# Tuning a minibinder against an epimerase/dehydratase domain protein

The target is an NAD-dependent epimerase/dehydratase domain-containing protein from Alphaproteobacteria, and the sequence used here may cover just one of its domains. The binding site spans helices, strands and loops, mixing greasy side chains with charged ones.

Target sequence: MAERLAWDIAAREGLRLTTINPSFILGPPLDDRFGSSVGLVRRVLRGRDPMVPRLGISLVDVRDVALAHRRALERAGTVGERFAVAGGSLWLTDWGRILKEIYPRRRMPTRAAPLPILRILALFDREIRAALPAVGQMEQVASDKARRVLGIDFIAPREALIAAAGVLVSRGLV

Starting binder, 71 residues: SDKRALNLVVMEPDKDDNMKEKQVLFVLVDNKVIGKIQIEDGKATPLLPSNMTPDIAMYVRYILQELAKVQ

Predicted structure:
Amino acid sequence: MAERLAWDIAAREGLRLTTINPSFILGPPLDDRFGSSVGLVRRVLRGRDPMVPRLGISLVDVRDVALAHRRALERAGTVGERFAVAGGSLWLTDWGRILKEIYPRRRMPTRAAPLPILRILALFDREIRAALPAVGQMEQVASDKARRVLGIDFIAPREALIAAAGVLVSRGLV
Amino acid sequence: SDKRALNLVVMEPDKDDNMKEKQVLFVLVDNKVIGKIQIEDGKATPLLPSNMTPDIAMYVRYILQELAKVQ
Repeated sequence: MAERLAWDIAAREGLRLTTINPSFILGPPLDDRFGSSVGLVRRVLRGRDPMVPRLGISLVDVRDVALAHRRALERAGTVGERFAVAGGSLWLTDWGRILKEIYPRRRMPTRAAPLPILRILALFDREIRAALPAVGQMEQVASDKARRVLGIDFIAPREALIAAAGVLVSRGLV
Repeated sequence: SDKRALNLVVMEPDKDDNMKEKQVLFVLVDNKVIGKIQIEDGKATPLLPSNMTPDIAMYVRYILQELAKVQ
């Protein structure tokens, strides 16, 4: 909606527009404050959930998102282009499995909750209820244009997750 | 709702009425513009509310750090 409006304005006013469209943004927070995206990593690290929904999430490291903005300003041939930026996808169960390898003494959810259990829990939990339509789906975002035109070698989603978790653990935020 | 940033390149007249390229990054959340980062002569000037959510603040700080590398 807002992106379509921006393109309409750019065409009408003769403005040079480039858009950067990131997927789910992870990566190391810069201080002790963090929002819901890094907060999901914290929830996995705390290990109070026995299972997680079968959700496949397309991820991008915030450092690559920032680089995409700089490269869009620096490089010729970016005007009029829309750049999806994504480093790859992981199941939410992969988050638990990956972090368990690094922090083996922590309890972490590594198994997906069966859909019937999620449907029951959704009666009592707004977040689970909102996630139901996406259960069983792996979100994929193609970022080939950003790789080619912006020259970004995306940080792997595993690395983005580990970097976020590392800051949370080292700062005692879990 | 998607978290998105729009990078808009704007041509503005300079002090001598010549058109000068300026770039503006618009920060959007849920289809609302909540701020902008103006880039002129390699300098990034944020015009953002001080009460940004932590997600947006992290996002903006990384962008500003990256832009500071241009000299």

The starting binder lays its first helix across the site, with its strands touching alongside. Each mutant is made from the running best and compared with it. Every structure and binding effect described here is a computed prediction, not a measurement.

## 1. What do N31L and E66Q do together?

Predicted binding is essentially unchanged, so the starting design remains the running best. In a binder loop, N31 touches the target's M1 and A2, while leucine keeps only A2. On the helix, E66 forms a salt bridge with target R70. Glutamine replaces it with a hydrogen bond and still rests against the target's A66, L67 and R70, although binder L67 loses touch with that arginine. A neutral polar partner seems to be enough for target R70.

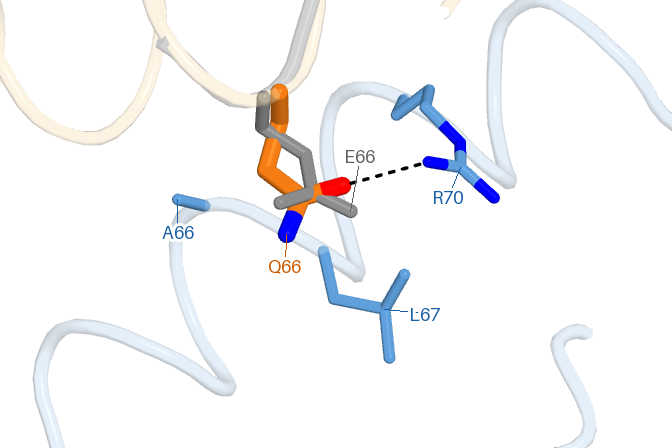
E66Q beside target A66, L67 and R70, with the old side chain in gray, the new one in orange and target residues in blue. These views use one predicted model apiece and draw its polar contacts as dashes; the text counts only contacts that most of the models share.

## 2. How does the binder take E21A with E66R?

This pair is expected to hurt binding and is dropped. Position 21, on the binder's second strand, makes no lasting target contact with either side chain. Arginine at 66 keeps the same neighbors and has a backbone hydrogen bond to target R70, but the salt bridge disappears, as does binder V70's contact with that residue. Putting one positive charge beside another is a plausible cause, though neither change is tested alone.

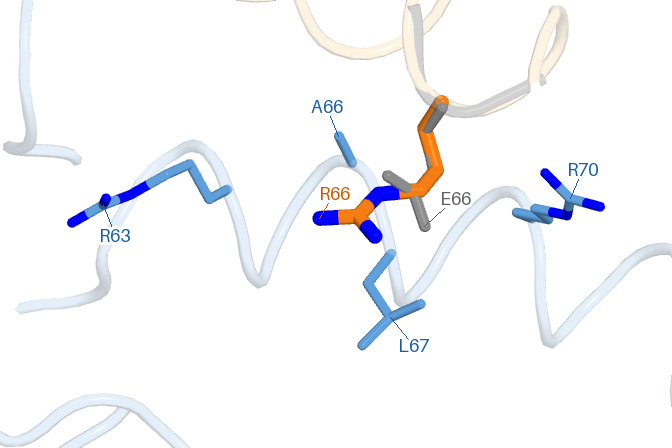
E66R with target R63, A66, L67 and R70.

## 3. What happens with Y62L and E66W?

Predicted binding is sharply reduced, and the mutant is discarded. The binder can no longer be placed reliably, so there are no new contacts to read. In the running best, Y62 on the helix lies against the target's P28, L30, V62 and R63 and hydrogen-bonds to the P28 backbone. Leucine has neither the ring nor the hydroxyl, while tryptophan at 66 puts bulk where an acid meets target R70. Either could be responsible, or both.

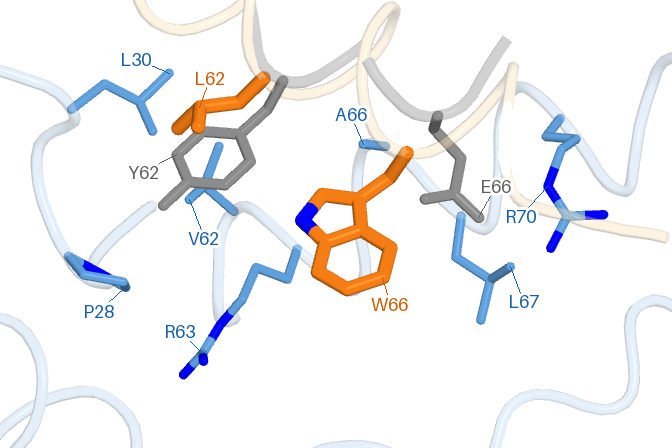
Y62L and E66W laid onto the earlier design's pose, with target P28, L30, V62, R63, A66, L67 and R70.

## 4. What comes of L25V and I39V?

The predicted effect is neutral, and the running best stands. These positions sit on the binder's second and third strands, touching the target's H69 and L73 respectively. Valine is a carbon shorter than either original but preserves both contacts, suggesting that neither spot depends on an exact fit.

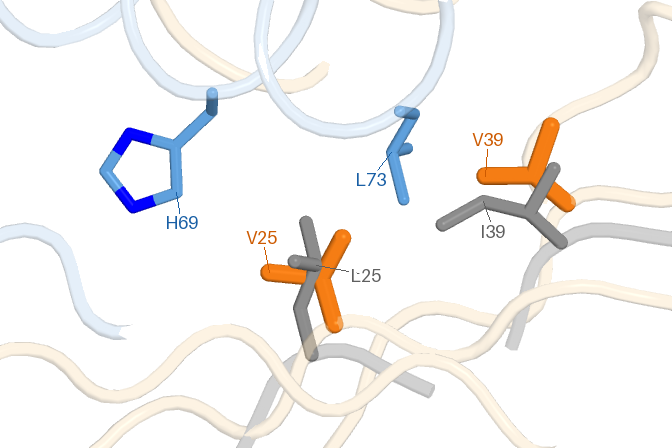
L25V and I39V with target H69 and L73.

## 5. Does Q23M make a difference?

The modelled interface is about as good as before, so the change is not kept. On the binder's second strand, Q23 leans on target L73, and methionine does the same. A greasier side chain might seem a better partner for leucine, but it finds no new contact.

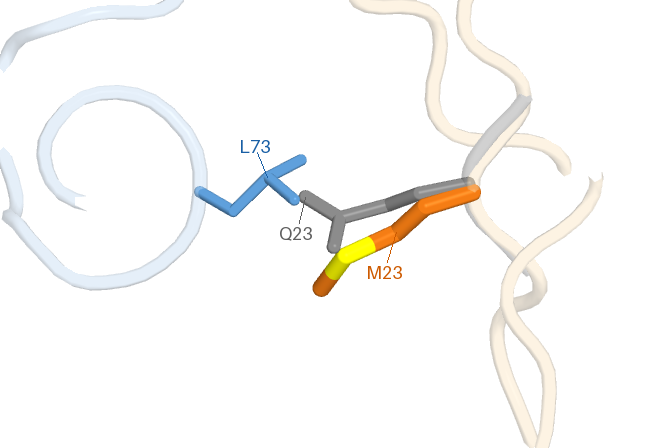
Q23M next to target L73.

## 6. What about R61M?

Predicted binding holds steady, and R61 stays. This helix residue rests on target L30 and forms a salt bridge with target D31. Methionine mimics arginine's long carbon stem, keeping the L30 contact while giving up the charge pair. In this pose the salt bridge appears dispensable, perhaps because water competes for both charges.

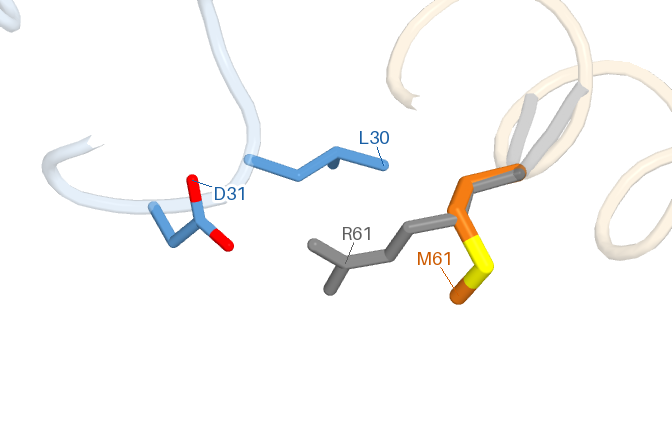
R61M with target L30 and D31.

## 7. How do D55N and I63F fare?

The modelled interface deteriorates, and both changes are set aside. Near the start of the binder's helix, D55 hydrogen-bonds to the target's G35, S36 and S37. Asparagine keeps the bonds to G35 and S37 but loses S36. Further along, I63 touches the target's A66 and H69, whereas phenylalanine touches H69 and L73.

Elsewhere, binder L6 gains target H69, while the binder's Q23, Y59 and L67 lose the target's L73, I25 and R70 respectively. A thinner hydrogen-bond network or an oversized ring could each explain the decline.

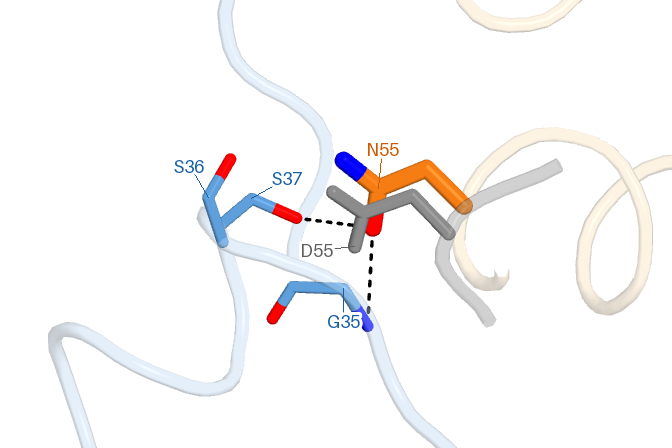
D55N with target G35, S36 and S37.

## 8. What is the effect of N7L with Y62M?

The predicted effect is negative, so the running best is retained. On the binder's first strand, N7 only grazes the target's T18, T19 and H69, and leucine is similarly loose against L17, T18 and T19. The clearer difference is at binder position 62, where methionine still reaches the target's V62 and R63 but loses P28, L30 and the backbone hydrogen bond. A flexible chain may be a poor substitute for a broad ring, though this pair alone cannot establish that.

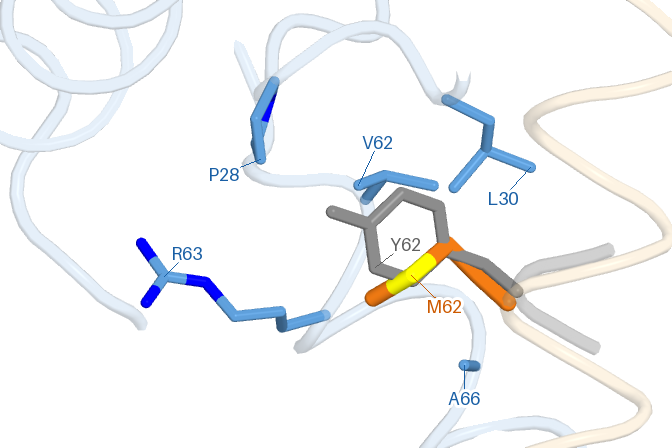
Y62M among target P28, L30, V62, R63 and A66.

## 9. Where does P54R lead?

It leaves predicted binding about where it was and is not adopted. At the start of the binder's helix, proline and arginine both lie against the target's R33 and F34. Neighboring binder D55 loses its hydrogen bond to the target G35 backbone, with no evident net cost. The position seems to tolerate very different side chains.

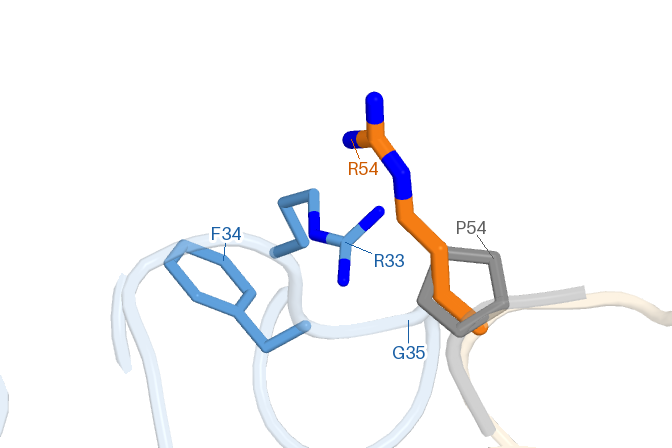
P54R beside target R33, F34 and G35.

## 10. What follows from E21S and M58A?

Together they are predicted to diminish binding, and neither is carried forward. Binder position 21 again has no stable contact before or after. M58, however, reaches from the helix to the target's P29, V38 and V62, a greasy patch well suited to methionine. Alanine merely brushes target L30, and binder D55 also loses a hydrogen bond to target S36. Leaving that patch unfilled is the likelier explanation, although the changes are not separated.

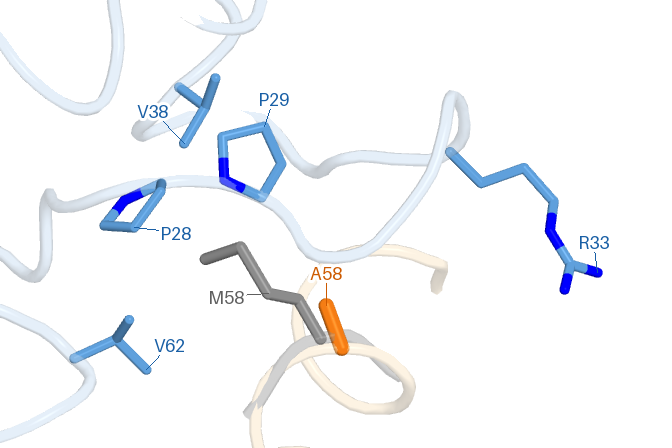
M58A with target P28, P29, R33, V38 and V62.

## 11. How does R4N play out?

No real shift in binding is predicted, and R4 remains. On the binder's first strand, the arginine only skims the target's N21 and P22, and asparagine has no consistent contact at all. In this pose there seems to be little to lose.

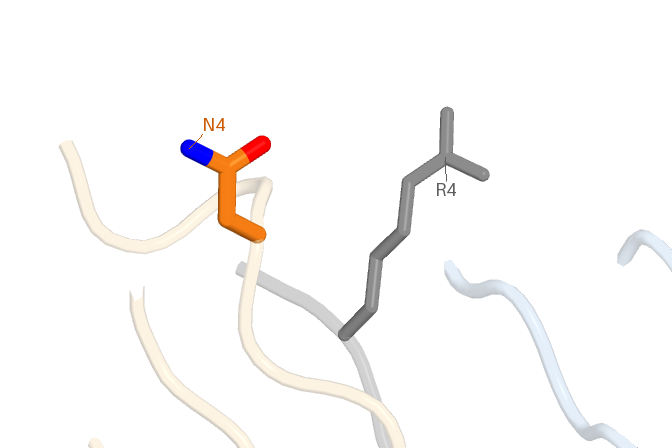
R4N, with the old binder laid onto the new pose and no target residue close enough to draw.

## 12. What does N7L do alone?

Predicted binding is improved, and this mutant becomes the running best. Where asparagine on the first strand only grazes the target's T18, T19 and H69, leucine settles against target L73. Pairing two hydrophobic side chains probably accounts for the gain. The result also points to Y62M as the harmful change in mutant 8, where leucine 7 does not make this contact.

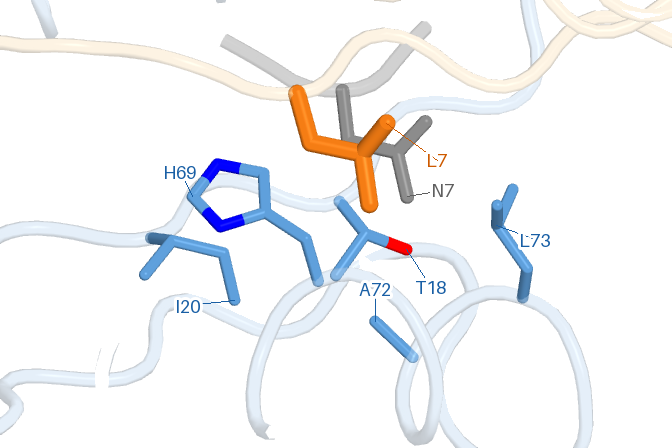
N7L with target T18, I20, H69, A72 and L73.

## 13. What happens when V9N and E66Q are added?

The modelled interface improves greatly, and both changes join N7L in the running best. The binder shifts its pose. On its first strand, V9 pairs backbone to backbone with target R16, whereas N9 pairs with target I20 and also hydrogen-bonds to target E3. Binder K3 and R4 now bond to the R16 backbone, and K3 touches target L15. Binder Q23 lets go of target L73, and binder N31 of the target's M1 and A2.

On the helix, Q66 again trades the salt bridge to target R70 for a hydrogen bond. Since E66Q was part of a neutral pair in mutant 1, the new strand alignment is a tempting explanation, but V9N is never tested alone and the credit belongs to the pair.

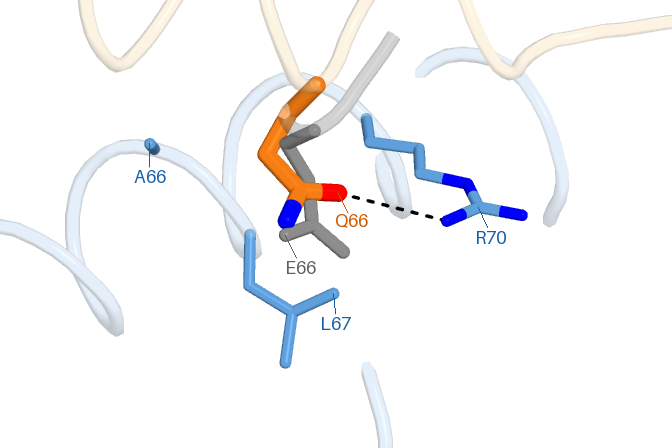
E66Q with target A66, L67 and R70.

## 14. How do R61Q and K69E work out?

The predicted effect is strongly negative, and the pair is rejected. Both changes are on the binder's helix. Q61 keeps target L30 but loses the salt bridge to target D31. K69 sits near the like-charged target R70, and glutamate turns that encounter into a salt bridge, which looks attractive locally.

However, the pose moves again. Binder K3 and R4 lose their bonds to the target R16 backbone, and K3 leaves target L15. Instead, R4 pairs with target E3, and binder A5 bonds to the target I20 backbone and touches H69. Losing the previous strand alignment may be the real cost, but the contacts do not reveal which change triggers it.

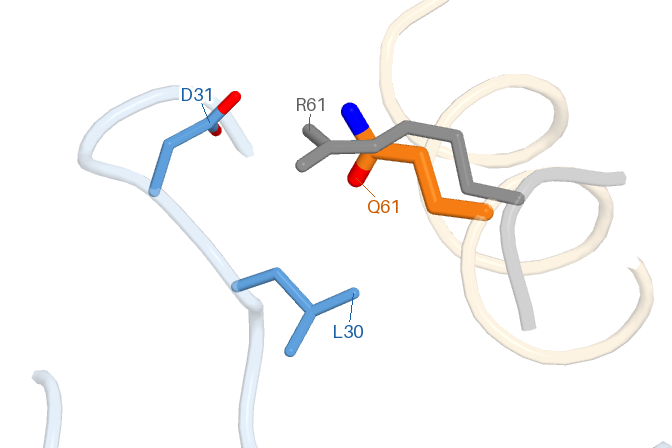
R61Q with target L30 and D31.

## 15. And what of Y62F?

Predicted binding is effectively unchanged, so tyrosine stays. Phenylalanine cannot hydrogen-bond to the target P28 backbone, yet it keeps the helix in contact with the target's L30, V62 and R63. Set beside the methionine and leucine mutants, this suggests that the ring matters more than the hydroxyl.

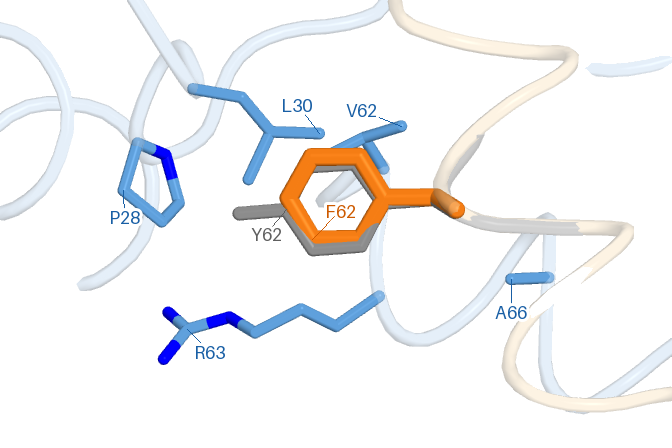
Y62F among target P28, L30, V62, R63 and A66.

## What this target wants from a binder

The best design overall is mutant 13, carrying N7L, V9N and E66Q. Its interface is modelled with confidence, and its predicted binding is far better than the starting design's.

Final binder: SDKRALLLNVMEPDKDDNMKEKQVLFVLVDNKVIGKIQIEDGKATPLLPSNMTPDIAMYVRYILQQLAKVQ

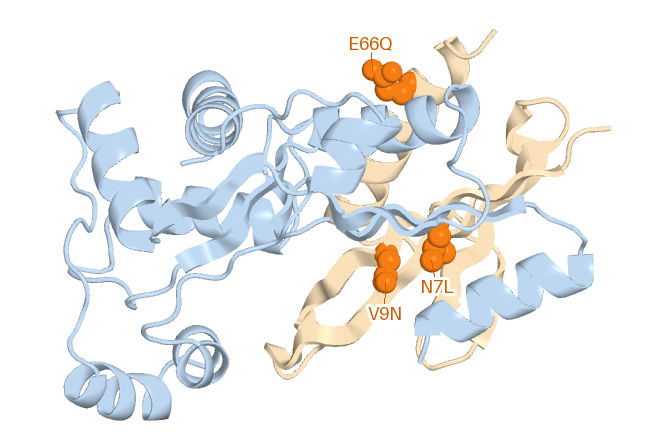
The final complex, with the target in pale blue, the binder in pale orange and side chains that differ from the start as orange spheres.

The predictions favor a binder that pairs a strand with the target's strand from R16 to I20, using the backbones of binder positions 3, 5, 7 and 9. The best version has a hydrophobic leucine at 7, which in the final pose lies on the target's A6 and T19, and a polar asparagine at 9 that reaches target E3.

On the binder's helix, they favor aspartate at 55 for the target's G35 to S37, a long greasy residue at 58 near target P29, and an aromatic ring at 62 against the target's L30, V62 and R63. Isoleucine suits binder position 63, and glutamine or glutamate at 66 suits target R70. Binder positions 4, 23, 25, 39 and 54 look forgiving, though they are tested only before the pose shifts.

Mostly on the evidence of paired changes, the predictions argue against shrinking binder residue 58, removing the ring at 62, putting arginine or tryptophan at 66, and combining D55N with I63F or R61Q with K69E. Salt bridges alone are a poor guide here: one can go with no predicted cost, and another can appear in a design predicted to bind far worse.